Side-chain replacements in a minibinder against an OsmC family protein

The target is an OsmC family protein from Gammaproteobacteria, possibly a single domain of it. The site is a mostly helical surface with an adjoining loop, and the binder is a helical protein of 91 residues. All structures and effects on binding described here come from computation, not measurement.

Target sequence: MVFETNVGEHKILNDVPPTPDWGGKGRHPTPPDYFVASLSSCIAAFVVQYCNQVGIDSSDMTVEISYEKATNPAHLRDLAVSINLPNAEIGARAEAIKRVSGKCTVHETICKMNTLPINVYDKSAVREKHDADLRSSAS

Starting binder sequence: GPSLLAEYGGDLTPEEIRELVKLAARAARRRVRRALRESGDDDDDEAEEAAVADVDVYMFMLNQAAQQAREQGDREGLREFLRAVDEIINQ

Here is the predicted structure of the unmutated complex.
């Protein structure tokens, strides 16, 4: 099952996991793939920006994230980040790179999250809103 | 010298913010390296790494905060940025 997700003006495609329960076919990344990809992209953007600020060559930089898939319930654990700067000598800046990486928006969001409210609305809730609007207009 | 707040009036382009941060970072790194030399710790690679990280992370976050203040029209945030940079460069 492929989903289309709107991200502002952009569209991305998702497939469900390629497992018997879900029946995905590997046509597009899964939701967990996009979760990990967003973290790697966020880290990369911050590291490149820092490198530009201090004059470090970030060409051919890679950000790799390893993780374990856990069960009961299904989730990702033991995420680890490797930042590779193959064209640079970073000298005394390794600690700064690590700390800047930890300031990225996705990393901060993960570390600061406490609750995730979920609301569900059906056709009855839409009908109730419509009826309330009509009563306000009639007064 | 004249204050940065007086020069810019709290109105900055993204490029002006980046250039001020570069100047402040150079001044801050120079002071830190001078302090390490005067204490006799200039041969300690771990001390230098920690001190450089403190400056660089602070300056990186200062740039991020100023760019966000500019995008949001937060004039007081930009004035705070200018005061912080002025202190580092000129005081």
């Amino acid at each position: 099952m492929v989903f289309e997700t709107n991200v502002g003006e952009h569209k991305i495609l998702n497939d469900v996991p390629p497992t018997p329960d879900w029946g995905g076919k590997g046509r597009h990344p899964t939701p967990p793939d996009y979760f990990v990809a967003s973290l790697s992209s966020c880290i990369a953007a911050f590291v490149v920006q820092y490198c530009n600020q201090v004059g470090i060559d970030s060409s051919d930089m890679t950000v790799e994230i390893s993780y374990e898939k856990a069960t009961n319930p299904a989730h990702l654990r033991d995420l680890a980040v490797s930042i590779n700067l193959p064209n640079a000598e970073i000298g005394a800046r390794a600690e700064a790179i690590k700390r800047v990486s930890g300031k990225c928006t996705v990393h901060e969001t993960i570390c600061k999250m406490n609750t995730l409210p979920i609301n569900v609305y059906d056709k009855s809730a839409v009908r109730e809103k419509h009826d309330a609007d009509l009563r306000s207009s009639a007064s | 010298g004249p204050s940065l707040l007086a020069e810019y009036g709290g109105d900055l382009t993204p490029e002006e913010i980046r250039e001020l941060v570069k100047l402040a970072a150079r001044a801050a790194r120079r002071r830190v390296r001078r302090a390490l030399r005067e204490s006799g710790d200039d041969d300690d690679d771990e001390a230098e790494e920690a001190a450089v990280a403190d400056v660089d992370v602070y300056m990186f976050m200062l740039n991020q905060a100023a760019q966000q203040a500019r995008e949001q029209g937060d004039r007081e945030g930009l004035r705070e940025f200018l005061r912080a940079v002025d202190e580092i460069i000129n005081q």

On the target, Phe46, Gln49, Tyr50 and Gln53 form one side of the site, facing Glu95, Ala96, Arg99, Val100 and Lys103, with Ala92 and Arg93 in the loop. The starting binder lays its third helix across this surface. Replacements always refer to the binder, and each round modifies the baseline, the best design up to that point.

1. R29K, E49D, D56F and F60Y are made together. Binder Arg29 lies near target Arg93, Glu49 contacts target Ala92 and Glu95, Asp56 bonds to target Tyr50 and Arg93, and Phe60 rests against target Phe46, Gln49, Tyr50 and Val100. The set probably leaves the binder holding the target less tightly. No reliable pose emerges. Losing the Asp56 carboxylate could be costly, but the replacements cannot be judged separately.

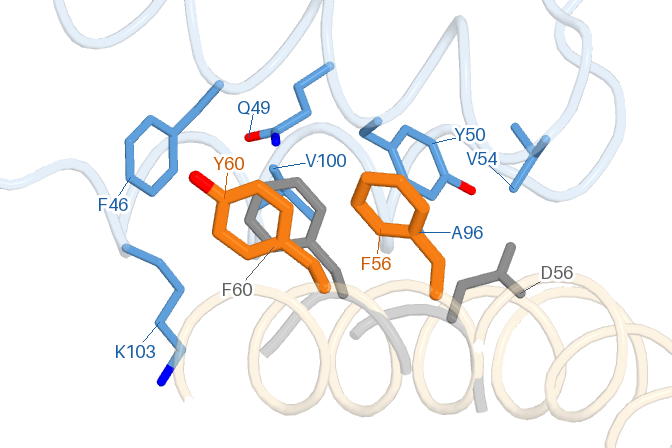
D56F and F60Y laid onto the earlier pose near target Phe46, Tyr50 and Val100, with old side chains in gray, new ones in orange and target residues in blue. The close-ups each come from a single predicted structure, whose polar contacts are dashed; the description keeps to bonds found in a majority of the models.

2. E48V replaces a third-helix glutamate that has no consistent target contact. In the prediction, it appears to compromise binding. The variant cannot be placed with confidence, and the contacts do not explain why. Valine's low helix propensity is one possibility.

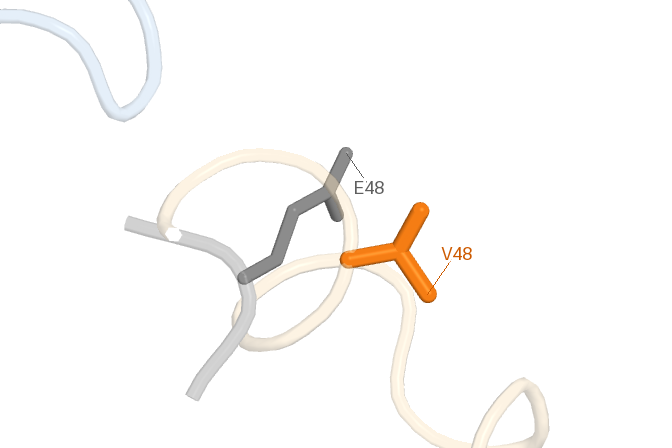
E48V, with no target residue close enough to draw.

3. A84T alters a fourth-helix alanine that does not engage the target. Computed binding is essentially unaltered, and the baseline is retained. Threonine makes no lasting contact either, which probably explains the tolerance.

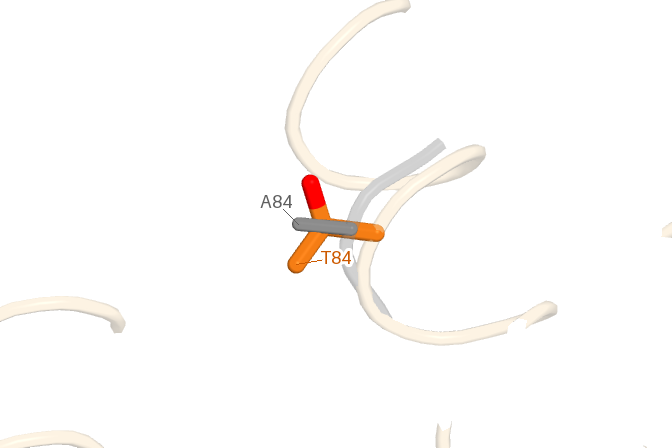
A84T, with no target residue within drawing range.

4. F60N exchanges the ring that lies against target Phe46, Gln49, Tyr50 and Val100 for a small amide. With this replacement, the binder is expected to bind much worse. Its pose becomes uncertain. Asparagine presumably covers too little of this largely hydrophobic patch and is costly to bury.

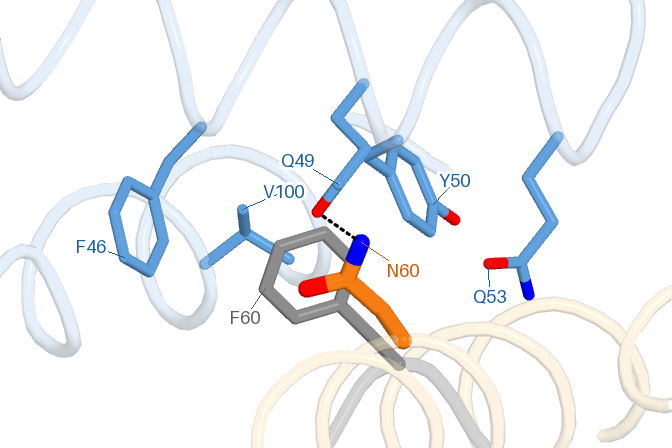
F60N beside target Phe46, Gln49, Tyr50, Gln53 and Val100.

5. F60A reduces the same ring to a methyl group. The modelled complex appears far less stable than the baseline, and has no dependable pose. Since nonpolar alanine fails as asparagine does, the loss of a large packing surface is the likely common cause.

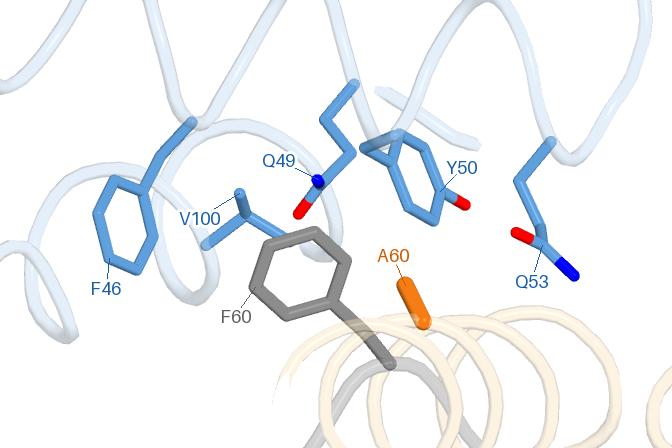
F60A with target Phe46, Gln49, Tyr50, Gln53 and Val100.

6. E49D, V57I, M59L and F60L all fall in the third helix. Glu49 meets target Ala92 and Glu95, Val57 leans on target Arg99, Met59 grazes target Gln53, and Phe60 covers the hydrophobic patch. The combination is predicted to leave the binder less tightly bound. No pose is well defined. Leucine may be a poor substitute for the flat ring, although any of these conservative changes could contribute.

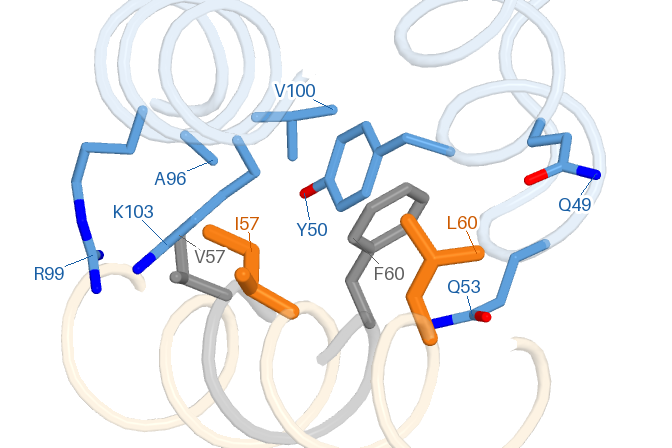
F60L and V57I near target Tyr50, Arg99 and Val100.

7. R18E, N63R and E71R change surface charges. Arg18 and Glu71 make no regular target contact, while Asn63 brushes target Gln49 and Gln53. According to the calculation, the set appears to impair binding. The binder has no reliable placement. Added arginines may suit a site bearing Arg93, Arg99 and Lys103 poorly, but no single cause is isolated.

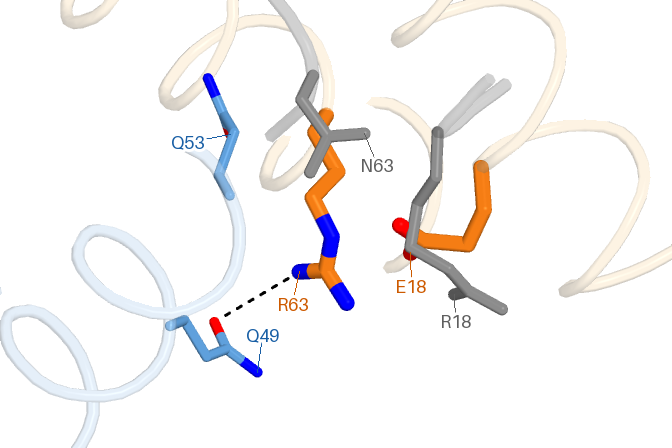
N63R and R18E with target Gln49 and Gln53.

8. V57S puts a hydroxyl side chain where valine rests against target Arg99. The computed result is much weaker binding, with no trustworthy pose. Arginine offers a nonpolar stem as well as a charged tip, and serine is probably too small and polar to pack against it.

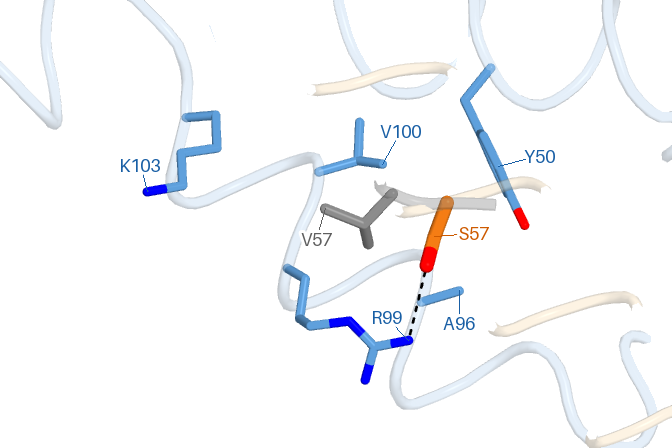
V57S among target Tyr50, Ala96, Arg99, Val100 and Lys103.

9. A25M lengthens a second-helix residue that has no persistent target contact. With it, the binder is expected to bind better, and this variant becomes the baseline. Met25 reaches target Val54, and binder Val52 now touches target Ala92. The flexible, nonpolar chain seems to bridge a gap that alanine leaves open.

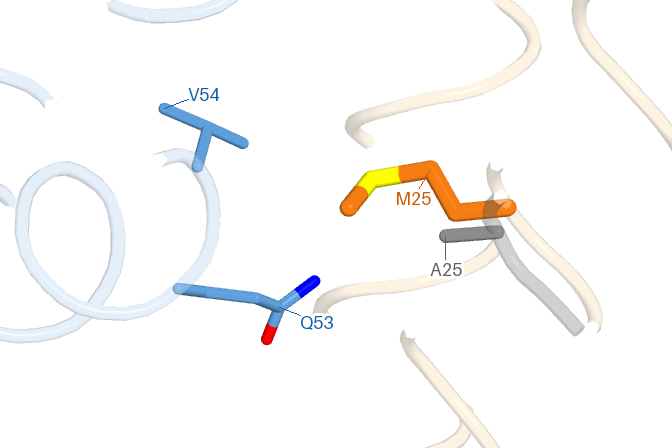
A25M next to target Gln53 and Val54.

10. V57G removes the side chain that meets target Arg99. The predicted complex looks far less stable than the baseline, and its arrangement is uncertain. As with serine, lost nonpolar bulk is the likely cause, and glycine may also loosen the helix.

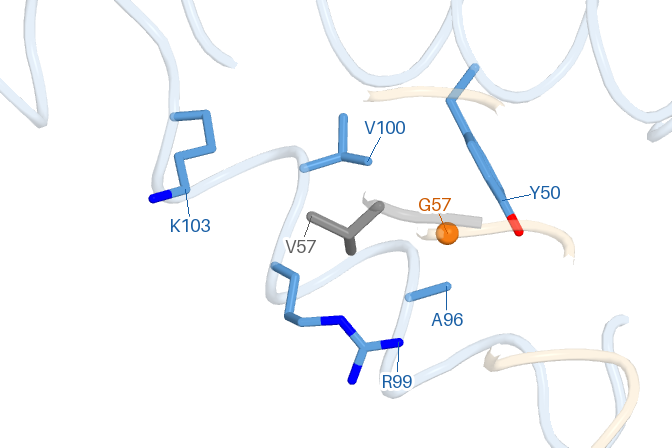
V57G near target Tyr50, Ala96, Arg99, Val100 and Lys103.

11. R29E reverses a second-helix charge that sits close to target Arg93. The model indicates that this leaves the binder more tightly bound, and the replacement is kept. Glu29 forms a salt bridge with Arg93, so attraction plausibly takes the place of repulsion. Binder Glu49 settles against target Ala92 but gives up its hydrogen bond to the target Glu95 backbone, and the Val52 contact disappears.

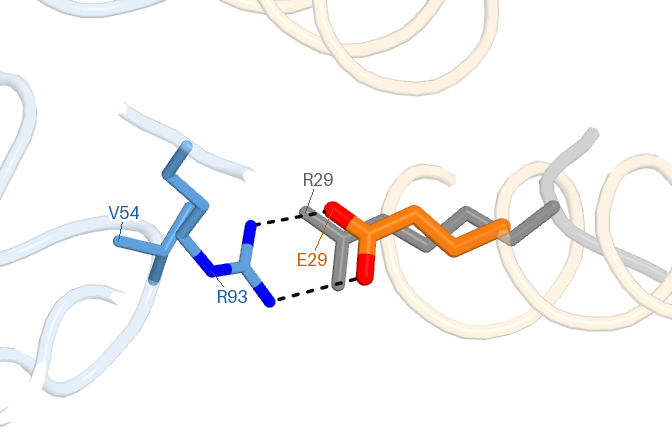
R29E with target Val54 and Arg93.

12. K22N, E49Y, A53P and V57D are combined. Binder Lys22 touches target Gln53, Glu49 touches target Ala92, Ala53 sits against target Glu95 and Ala96, and Val57 meets target Arg99. In the prediction, binding appears severely compromised. No convincing pose remains. Proline may distort the third helix, and aspartate removes nonpolar packing at position 57, though neither effect is isolated.

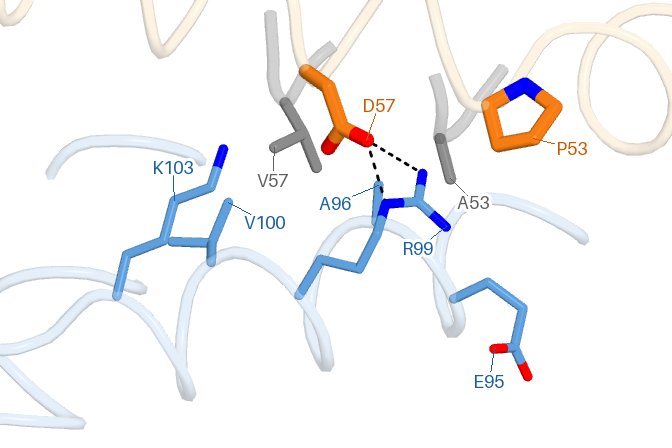
V57D and A53P facing target Glu95, Ala96 and Arg99.

13. A50T changes a third-helix alanine without stable target contact. Binding is computed to be about the same, so the baseline stands. Thr50 also stays clear of the target. Binder Ala53 picks up a contact with target Arg99, to no evident advantage.

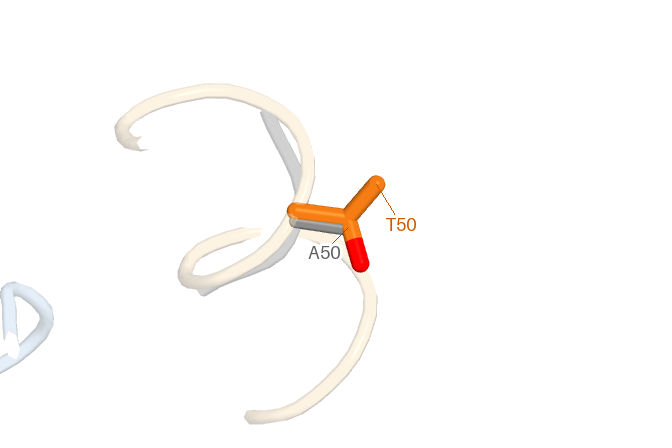
A50T, with no target residue near enough to be shown.

14. K22L, D56N and Q64W each alter a contact. Lys22 lies against target Gln53, Asp56 hydrogen-bonds to target Tyr50 and pairs with target Arg93, and Gln64 hydrogen-bonds to target Gln49. If these replacements are made, the binder is predicted to bind much worse. Leu22 only skims Gln53, Asn56 rests on target Tyr50 and Val54 without its former polar bonds, and Trp64 lies against target Phe46. Binder Val57 gains target Ala96, but Glu29 loses its salt bridge to Arg93 and Glu48 leaves target Ala92. The new packing apparently cannot compensate for the lost polar interactions, although the blame cannot be apportioned.

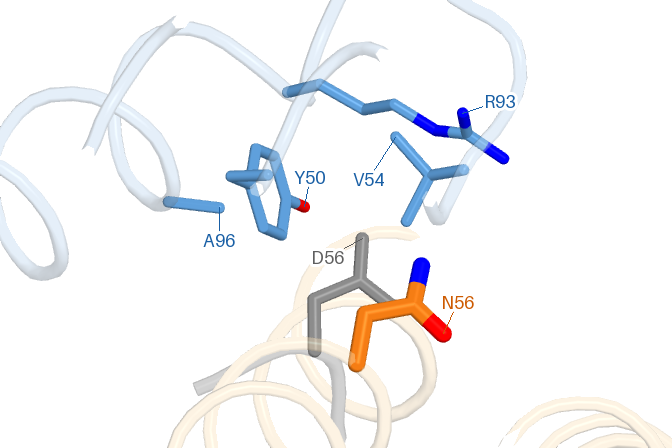
D56N beside target Tyr50, Val54, Arg93 and Ala96.

15. R18E, A28G and S39A lie in the second helix, and D41L in a loop. None of the original residues holds a target contact. Carrying all four, the modelled complex appears more stable than the baseline, which it replaces. The new residues also stay off the target, while binder Met25 shifts from target Val54 to Tyr50 and Glu49 regains its hydrogen bond to the target Glu95 backbone. The gain seems indirect, and the contacts do not reveal its source. R18E, also present in round 7, is evidently tolerated in this context.

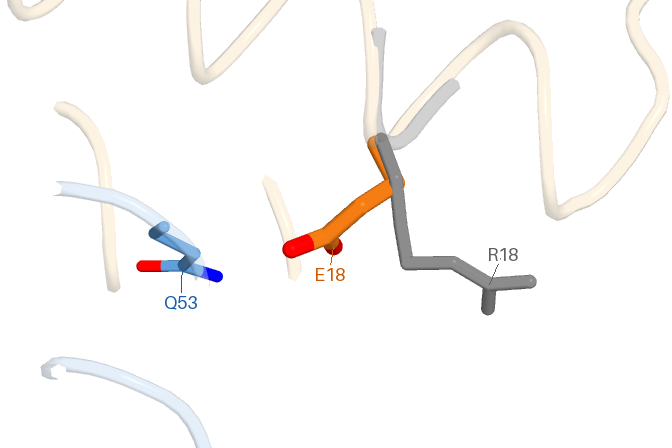
R18E with target Gln53.

16. R33Y, E49Q and V85A are introduced together. Arg33, in the second helix, lies near the like charge of target Arg93, Glu49 touches target Ala92 and bonds to the Glu95 backbone, and Val85, in the fourth helix, has no steady partner on the target. The set is predicted to tighten binding and is carried forward. Tyr33 lightly touches Ala92, binder Gln49 keeps the Ala92 contact without the hydrogen bond, and Ala85 stays off the target. Binder Ala53 adds a contact with target Arg99. Relief of repulsion near Arg93, and perhaps near Glu95, may explain the gain, but no replacement can be credited alone.

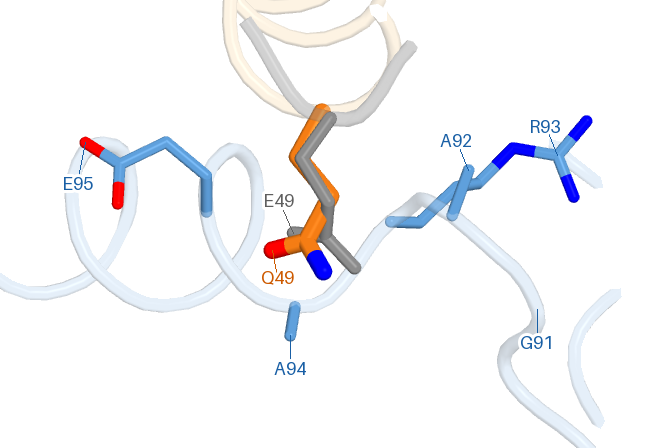
E49Q beside target Ala92, Arg93 and Glu95.

The round 16 design is the best overall, with a confidently modelled interface and predicted binding far better than that of the starting binder. It carries R18E, A25M, A28G, R29E, R33Y, S39A, D41L, E49Q and V85A.

Final binder sequence: GPSLLAEYGGDLTPEEIEELVKLAMRAGERRVYRALREAGLDDDDEAEQAAVADVDVYMFMLNQAAQQAREQGDREGLREFLRAADEIINQ

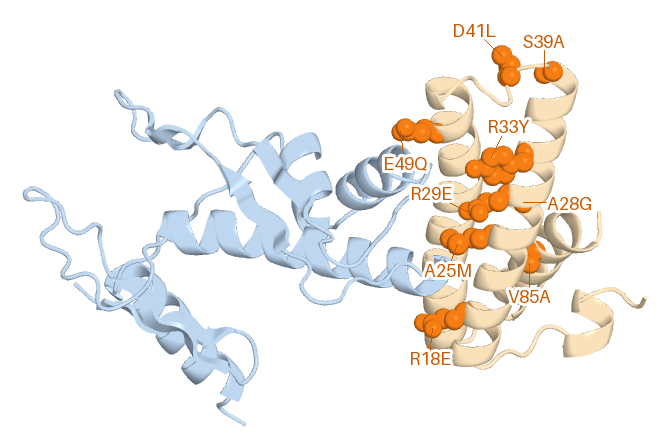
The final complex, with the target in pale blue, the binder in pale orange and side chains that differ from the start as orange spheres.

The predictions favor a binder with a large hydrophobic side chain at position 60, phenylalanine being the best seen, over target Phe46, Tyr50 and Val100. They also favor valine at 57 against target Arg99, and a long nonpolar residue such as methionine at 25, reaching target Tyr50 and Gln53. Around this core, acidic residues suit the target's arginines: Glu29 and Asp56 pair with Arg93, and Asp54 with Arg99. The favored design also retains Ala53 against target Ala96, Met61 against target Lys103 and the hydrogen bond from Gln64 to target Gln49, though none of these is tested alone. The predictions disfavor small or polar residues at 57 and 60, positive charge facing Arg93, and valine at 48. On the weaker evidence of combined replacements, they also argue against removing the Asp56 carboxylate or placing proline in the third helix.